# Tuning an antibody against a PepSY domain protein

The starting design is an antibody Fv whose heavy chain spreads over the N-terminal stretch, strands and loops of a PepSY domain-containing protein from Hyphomicrobiales, with the light chain alongside. All structures and binding effects here are computed estimates awaiting experimental confirmation.

Target: MSRAFVSEGNSVPQVFASADSAESAANLQRAMDGKDYDYEVRPRQRGGYMVARLSKDGTFDSWVEE

Starting design: VH: QVQLVQSGAEVKKPGSSVKVSCKASGGTFSNFNISWVRQAPGQGLEWMGWIFVYPDLTNYAQKFQGRVIITADESSNTAYMELNSLKSEDTAVYYCAKGLFVRESRGRWSYTGAFDIWGQGTMVTVSS VL: DIVLTQTPLSLPVSLGDQASISCRSSQSLLSSNGKNHLHWYLQKPGQSPKLLIYKASDRFSGVPDRFSGSGSGTDFTLKISRVEAEDLGVYFCSQYGRKDVITFGAGTKLELK

Predicted starting complex, target first:
Amino acid sequence: MSRAFVSEGNSVPQVFASADSAESAANLQRAMDGKDYDYEVRPRQRGGYMVARLSKDGTFDSWVEE
Amino acid sequence: QVQLVQSGAEVKKPGSSVKVSCKASGGTFSNFNISWVRQAPGQGLEWMGWIFVYPDLTNYAQKFQGRVIITADESSNTAYMELNSLKSEDTAVYYCAKGLFVRESRGRWSYTGAFDIWGQGTMVTVSS
Amino acid sequence: DIVLTQTPLSLPVSLGDQASISCRSSQSLLSSNGKNHLHWYLQKPGQSPKLLIYKASDRFSGVPDRFSGSGSGTDFTLKISRVEAEDLGVYFCSQYGRKDVITFGAGTKLELK
């Protein structure tokens, strides 16, 4: 079933105050679907950290959200 | 409705630089992925790079690495592409384009690498 | 970079014909998650490209159902069941893959005989 959506940017990526808290969130994600995705902690230029969800070939898929 | 409006045409000399702007209206600019794509006269489309605005994260095509700088200003909802050391073969229409995110069956918004909204294009002519 | 080869480069048609355009990828575009990040655009003369099909087969909003996309892995096809005058122009495929790189095919010009 095809659903065409124009992204309005309604999803807000989760921002973590520390690399340790971001890595903990990445580990939780790996436990849930790590066979299908890889997770990377990435620093945000204006402060904080985000968790990228990557396809197994290393391409960016999405940001981990709240 | 999201719209992208680009700055006007430019005529440049070889060796100079150009900076093209792309102002977004509608949507939430901070969540956008903005690509720059160029098209030389009578030619196909060539992807130059993109930016994820909120994390200020860029990726450039290898051909343009070191010559192109893509930036975004959240306060003005404007993305920019600067191309340095211009040559005559850089004569092209330059487009900005918004990346398409789709909602997966689990509610996640995933990046597709498709471009759902395009600016009108900016002609940059590089001549002596 | 992944190379996309489109055939034919020029496709002369009469209005009402079925048209079929091929895009072949130098590497498989099928991700481990079952997604093909292969997209189709139409560029009419003097206009910006417009998205038609994304993820190989999903029709973008407002695109008529006479457009359909199919294929997986390396071989993809765009079909137009009944060509109308507004369908004339250049069709591009594009892909999004390894190292977050985006590339385009060279284009297929759909034109009247």
């Amino acid at each position: 079933m095809s659903r065409a959506f124009v992204s309005e940017g309604n999803s807000v990526p989760q921002v973590f105050a520390s690399a340790d808290s971001a890595e903990s969130a990445a580990n939780l994600q790996r436990a849930m679907d790590g066979k299908d995705y890889d997770y990377e902690v990435r620093p945000r230029q204006r402060g904080g950290y985000m968790v990228a969800r990557l396809s197994k070939d290393g391409t960016f898929d999405s940001w981990v959200e709240e | 409705q999201v719209q992208l409006v680009q700055s006007g045409a430019e005529v440049k000399k070889p060796g100079s630089s150009v900076k093209v702007s792309c102002k977004a209206s509608g949507g939430t600019f901070s969540n956008f992925n903005i690509s720059w794509v160029r098209q030389a006269p009578g030619q196909g489309l060539e992807w130059m790079g993109w930016i994820f605005v909120y994390p200020d994260l860029t990726n450039y095509a290898q051909k343009f690495q070191g010559r192109v700088i893509i930036t975004a200003d959240e306060s003005s909802n404007t993305a920019y592409m600067e191309l340095n050391s211009l040559k005559s073969e850089d004569t092209a229409v330059y487009y900005c384009a918004k990346g398409l995110f789709v909602r997966e069956s689990r509610g996640r918004w995933s990046y597709t690498g498709a471009f759902d909204i395009w600016g009108q294009g900016t002609m940059v002519t590089v001549s002596s | 970079d992944i190379v996309l080869t489109q055939t034919p480069l020029s496709l002369p048609v009469s209005l009402g014909d079925q048209a079929s355009i091929s895009c072949r990828s130098s590497q498989s575009l099928l991700s481990s998650n079952g997604k093909n990040h292969l997209h189709w655009y139409l560029q009419k003369p003097g206009q910006s490209p417009k998205l038609l099909i994304y993820k190989a087969s999903d029709r973008f909003s407002g695109v008529p159902d006479r457009f359909s996309g199919s294929g997986s892995g390396t071989d993809f096809t765009l079909k137009i069941s009944r060509v109308e005058a507004e369908d004339l122009g250049v069709y591009f495929c594009s892909q999004y893959g390894r190292k977050d790189v985006i590339t385009f095919g060279a284009g297929t010009k759909l034109e009247l005989k």

H: and L: mark heavy- and light-chain residues, numbered sequentially along each chain. Unprefixed residues belong to the target.

H:Phe52, H:Tyr111, L:Tyr96 and L:Asp100 gather around Phe60, while CDR-H2 also covers Met50 and Trp63. Each step mutates the baseline, the best design so far.

## Step 1: L:Arg59Asp/L:Phe60Ser

Both original CDR-L2 residues only graze Ala4. The variant is predicted to perform like the baseline and is not kept. The pose shifts and neither replacement holds a contact, suggesting that this edge contributes little.

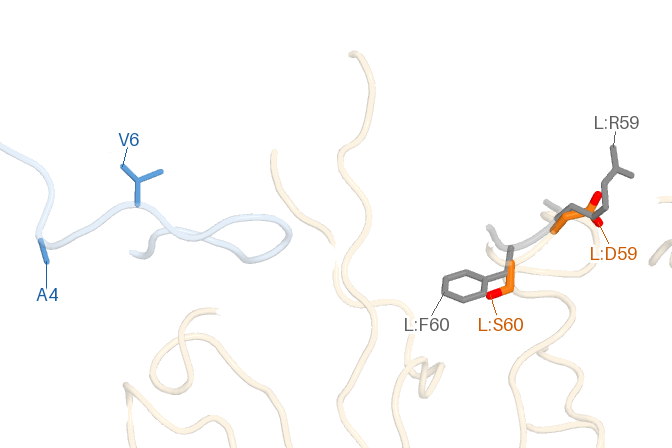
L:Arg59Asp/L:Phe60Ser, with old side chains gray, new ones orange, and the target's Ala4 and Val6 blue. The close-ups each come from a single predicted structure, whose polar contacts are dashed; the text goes by what most predictions agree on, which may be fewer bonds.

## Step 2: H:Phe52Asn/H:Tyr111Val

Both aromatics rest against Phe60, and H:Tyr111 in CDR-H3 pairs its backbone with Asp61. With these mutations, predicted binding is reduced, so the baseline stays. No reliable pose emerges; losing both rings may leave Phe60 poorly covered.

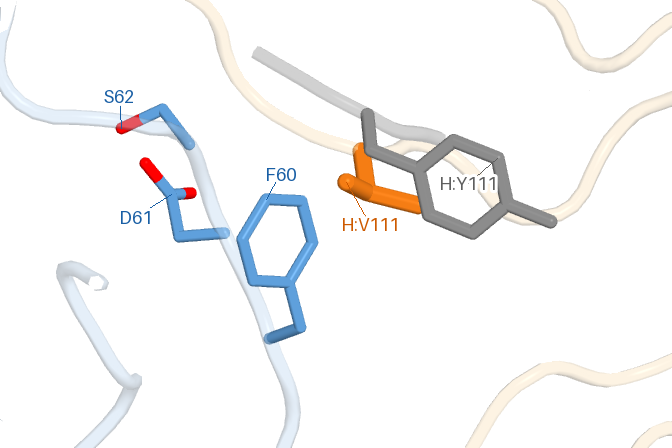
H:Tyr111Val overlaid on the earlier pose, beside Phe60, Asp61 and Ser62.

## Step 3: H:Trp109Asn/H:Ser110His

In CDR-H3, the tryptophan touches Phe5 and Ser11, and the serine hydrogen-bonds to Asp61. The modelled grip neither tightens nor loosens, leaving the baseline unchanged. Asparagine hydrogen-bonds to Ser7, Ser11 and the Gly9 backbone, while histidine leans on Asp61. Polar bonds may compensate for the lost tryptophan surface.

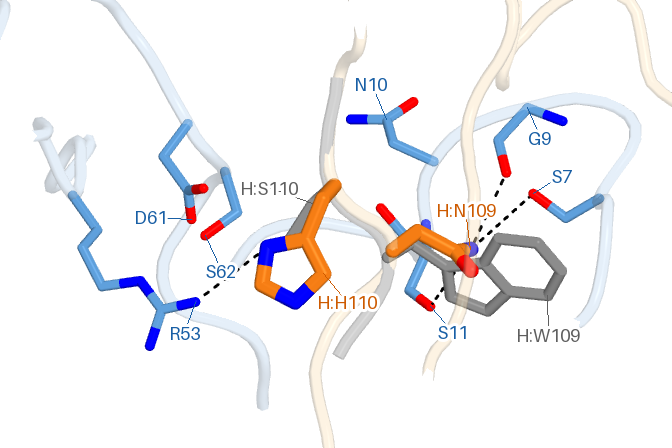
H:Trp109Asn/H:Ser110His with Ser7, Gly9, Ser11 and Asp61.

## Step 4: H:Phe52Ile/L:Tyr96Gly

H:Phe52 meets Phe60, while L:Tyr96 in CDR-L3 touches Thr59 and hydrogen-bonds to the Phe60 backbone. Computed association seems to deteriorate, and the pair is dropped. The pose is uncertain, but glycine has no side chain to replace tyrosine's, and isoleucine may fit less well.

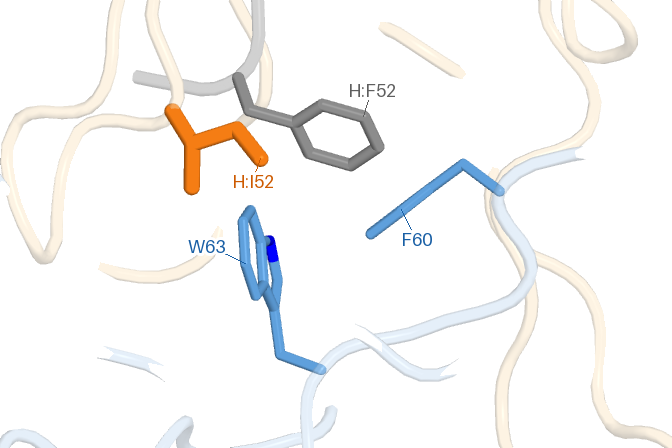
H:Phe52Ile with Phe60 and Trp63.

## Step 5: H:Tyr54Ile

This CDR-H2 tyrosine lies against Val15, Arg44 and Met50. With isoleucine, the design is expected to outbind the baseline, and replaces it. H:Ile54 keeps the Met50 contact and gains a backbone hydrogen bond to Arg44. A smaller hydrophobe may let the loop settle closer.

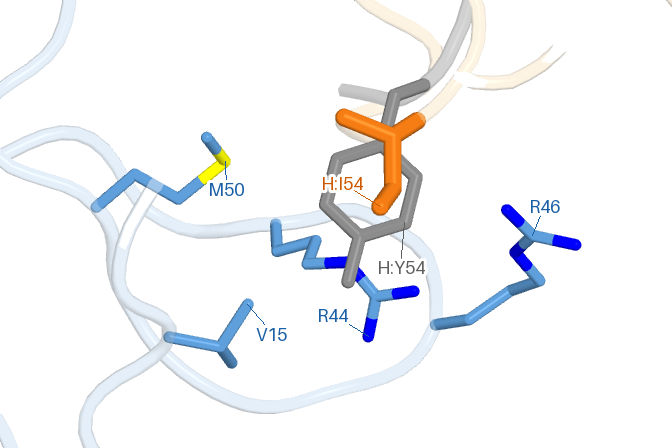
H:Tyr54Ile with Val15, Arg44 and Met50.

## Step 6: H:Arg108Lys/H:Ile117Val

In CDR-H3, H:Arg108 hydrogen-bonds to Gln29 and touches Ser62 and the like-charged Arg53; H:Ile117 has no lasting contact. The variant is predicted to underperform and is discarded. Lysine remains near Arg53 without the Gln29 and Ser62 contacts, perhaps keeping the repulsion with less compensation. The valine could also contribute.

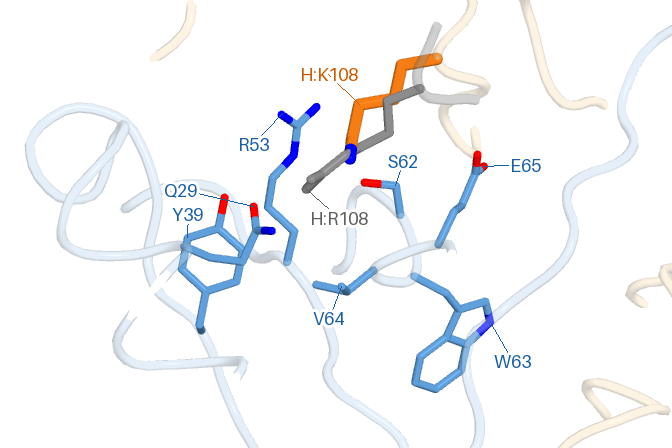
H:Arg108Lys with Gln29, Arg53 and Ser62.

## Step 7: H:Asp56Ile

This CDR-H2 aspartate sits against Gln45. With isoleucine, predicted binding is maintained, and the baseline stands. The same contact persists, so charge seems unimportant here.

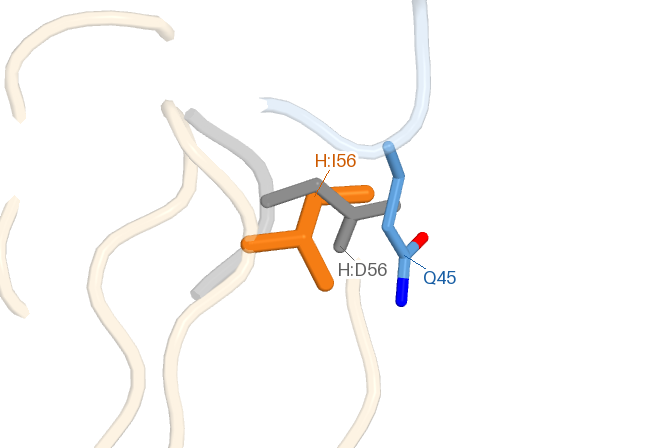
H:Asp56Ile beside Gln45.

## Step 8: H:Ile54Phe/H:Tyr111Gly

H:Ile54 engages Arg44 and Met50, and H:Tyr111 engages Phe60 and Asp61. The modelled grip loosens sharply, so neither mutation is kept. Without a dependable pose, the cause is tentative: glycine removes a ring and may slacken CDR-H3, while phenylalanine restores bulk to CDR-H2.

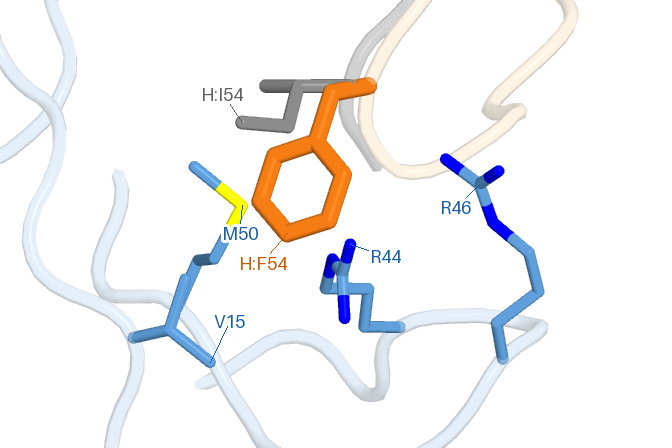
H:Ile54Phe overlaid on the earlier pose, near Val15, Arg44 and Met50.

## Step 9: H:Asn31Ser/H:Tyr111Asn

H:Asn31 in CDR-H1 hydrogen-bonds to the Ser11 backbone, and H:Tyr111 covers Phe60. Computed association seems to deteriorate greatly, and the baseline stays. The variant cannot be placed reliably. The missing tyrosine is again a suspect, though its effect is not isolated.

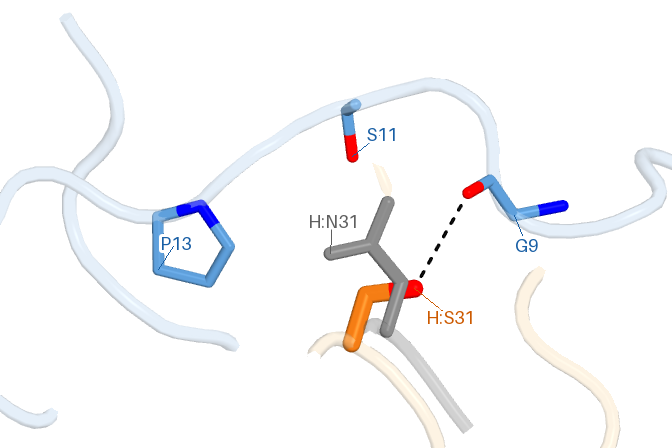
H:Asn31Ser with Gly9, Ser11 and Pro13.

## Step 10: H:Phe52Thr/L:Tyr96Phe

H:Phe52 now touches both Phe60 and Trp63, while L:Tyr96 bonds to the Phe60 backbone. With this pair, the design is expected to trail the baseline and is set aside. No clear pose results, but losing the heavy-chain ring, the light-chain hydroxyl or both could be responsible.

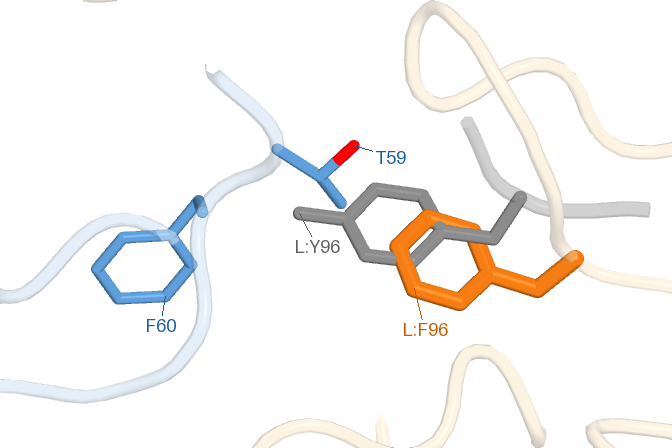
L:Tyr96Phe with Thr59 and Phe60.

## Step 11: H:Asn31Tyr/L:Arg98Lys

H:Asn31 bonds to the Ser11 backbone, and L:Arg98 in CDR-L3 brushes Thr59. The variant is predicted to outperform the baseline, and both mutations carry forward. Tyrosine lies against Val12 and Pro13, while lysine still only skims Thr59. A ring on that nonpolar patch is a plausible explanation, though neither mutation is tested alone.

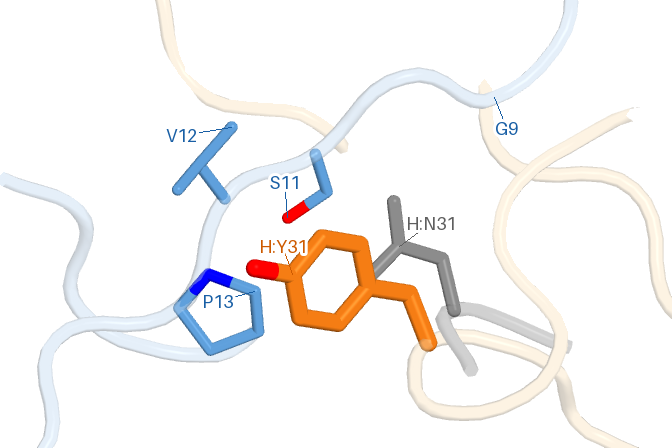
H:Asn31Tyr with Ser11, Val12 and Pro13.

## Step 12: H:Phe101Leu/L:Ser61Phe

H:Phe101 in CDR-H3 grazes Ser7 and Phe60, and L:Ser61 in CDR-L2 just reaches Arg3. With both changed, predicted binding is reduced, so the baseline holds. Leucine brushes Val6 and Ser11, and the new phenylalanine rests on Phe5. These contacts do not explain the decline.

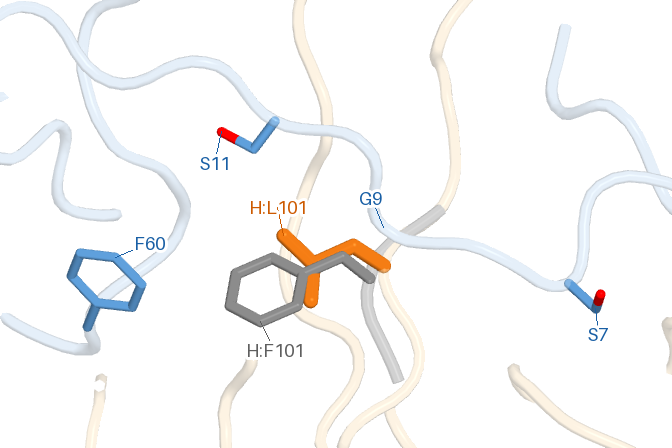
H:Phe101Leu with Ser7, Ser11 and Phe60.

## Step 13: H:Phe101Ile

The same lightly engaged phenylalanine now changes alone. The modelled grip loosens, and the mutation is dropped. Isoleucine makes no stable contact, and H:Trp109 loses its hold on Asn10 and Glu65. The ring may help shape CDR-H3, which would also fit the leucine result.

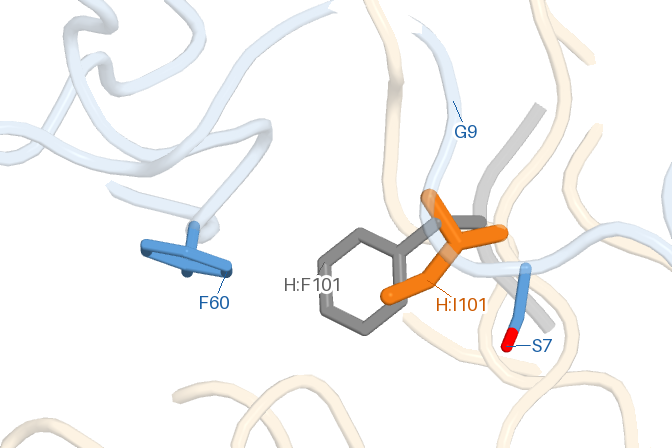
H:Phe101Ile with Ser7, Gly9 and Phe60.

## Step 14: H:Tyr111Asn/L:Asp100Pro

H:Tyr111 presses against Phe60, whose backbone hydrogen-bonds to L:Asp100 in CDR-L3. Computed association seems to deteriorate severely, and the pair is rejected. There is no trustworthy pose, but both chains may lose purchase on the same target residue.

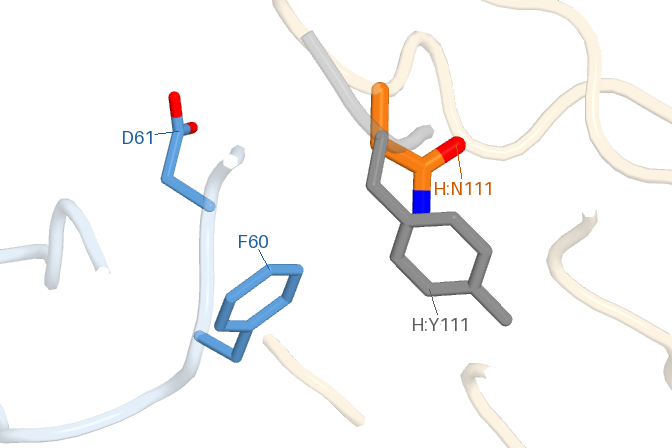
H:Tyr111Asn with Phe60 and Asp61.

## Step 15: L:Asp100Asn/L:Val101Ile

L:Asp100 bonds to the Phe60 backbone, while its neighbor makes no sustained contact. With this pair, the design is expected to outbind the baseline and takes its place. Asparagine keeps the bond, and isoleucine still lacks a steady partner. The heavy chain gains contacts with Glu8 and Asn10 but loses bonds to Asp61 and Glu65. Removing a negative charge near Asp61 might help, as might altered loop packing.

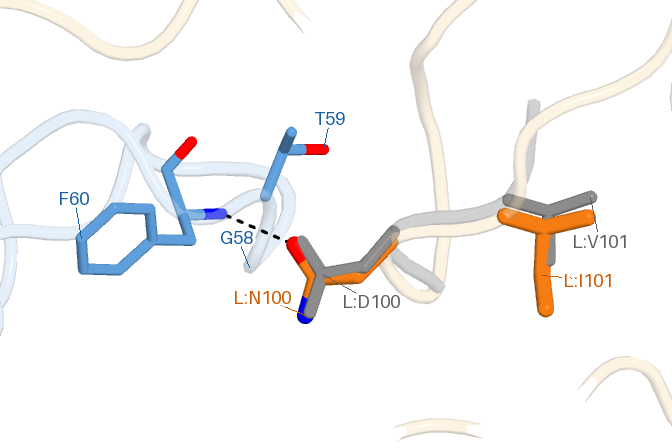
L:Asp100Asn/L:Val101Ile with Gly58, Thr59 and Phe60.

## Step 16: H:Leu57Gln/H:Trp109His

H:Leu57 in CDR-H2 touches Arg42 and Trp63, while H:Trp109 now spans Ser7 through Ser11, plus Glu65. With both replaced, predicted binding is enhanced, giving a new baseline. Glutamine hydrogen-bonds to Arg42, histidine bonds to Glu65 through its backbone and side chain, and H:Glu104 gains a salt bridge to Arg53. Polar groups probably suit these charged partners, though the credit cannot be divided.

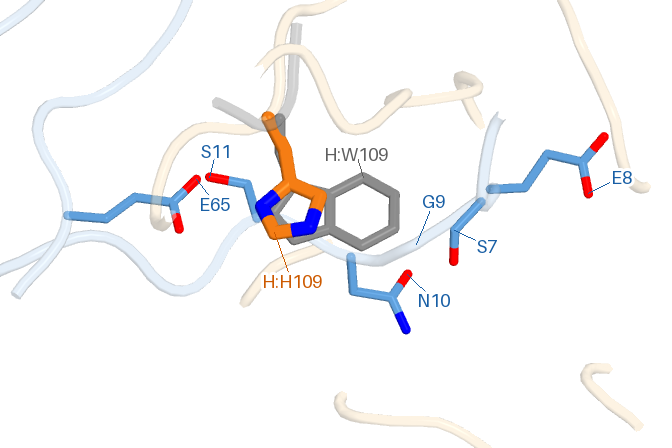
H:Trp109His with Gly9, Asn10, Ser11 and Glu65.

## Step 17: H:Pro55Leu

This CDR-H2 proline nestles against Arg44, Met50 and Trp63. With leucine, the design is expected to track the baseline closely, so proline stays. Leucine trades Arg44 for Arg42 and keeps Met50 and Trp63, suggesting that either nonpolar side chain serves.

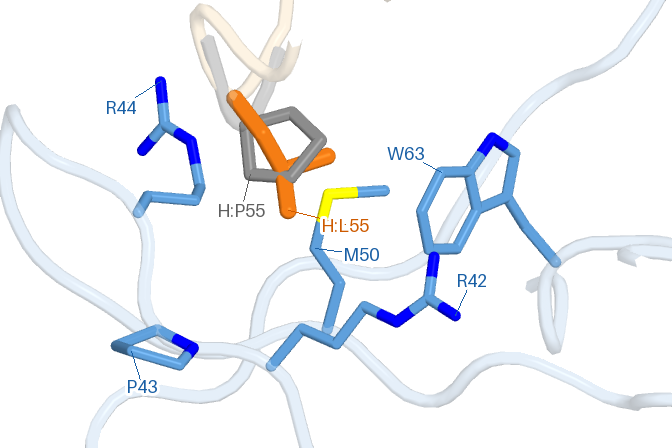
H:Pro55Leu with Arg42, Arg44, Met50 and Trp63.

## The resulting design

The best design comes from step 16 and carries H:Asn31Tyr/H:Tyr54Ile/H:Leu57Gln/H:Trp109His and L:Arg98Lys/L:Asp100Asn/L:Val101Ile. It is predicted to bind far better than the start, with a confidently modelled interface.

Final design: VH: QVQLVQSGAEVKKPGSSVKVSCKASGGTFSYFNISWVRQAPGQGLEWMGWIFVIPDQTNYAQKFQGRVIITADESSNTAYMELNSLKSEDTAVYYCAKGLFVRESRGRHSYTGAFDIWGQGTMVTVSS VL: DIVLTQTPLSLPVSLGDQASISCRSSQSLLSSNGKNHLHWYLQKPGQSPKLLIYKASDRFSGVPDRFSGSGSGTDFTLKISRVEAEDLGVYFCSQYGKKNIITFGAGTKLELK

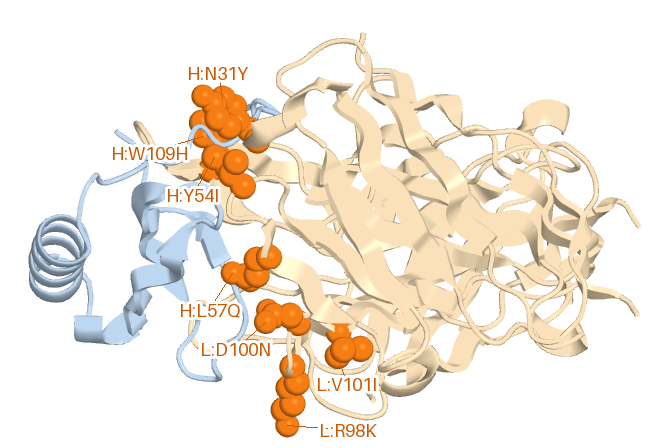
The final complex, with the target pale blue, the binder pale orange and mutated side chains as orange spheres.

## What this target wants

The predictions favor an aromatic cluster around Phe60, formed by H:Phe52, H:Tyr111 and L:Tyr96, with hydrogen bonds to the backbone of Phe60 and Asp61. Every variant altering those three fares worse, although each includes two mutations.

Around that core, they favor compact isoleucine at H:54 and a nonpolar residue at H:55 against Met50. As parts of pairs, they also favor tyrosine at H:31 over Val12 and Pro13, neutral asparagine at L:100, and hydrogen-bonding side chains at H:57 and H:109 facing Arg42 and Glu65. H:56, L:59 and L:60 appear tolerant.

The models argue against stripping the aromatic cluster and, more tentatively, against shortening H:Arg108 to lysine. They also discourage an aliphatic replacement for H:Phe101, whose ring seems to matter even when it scarcely meets the target.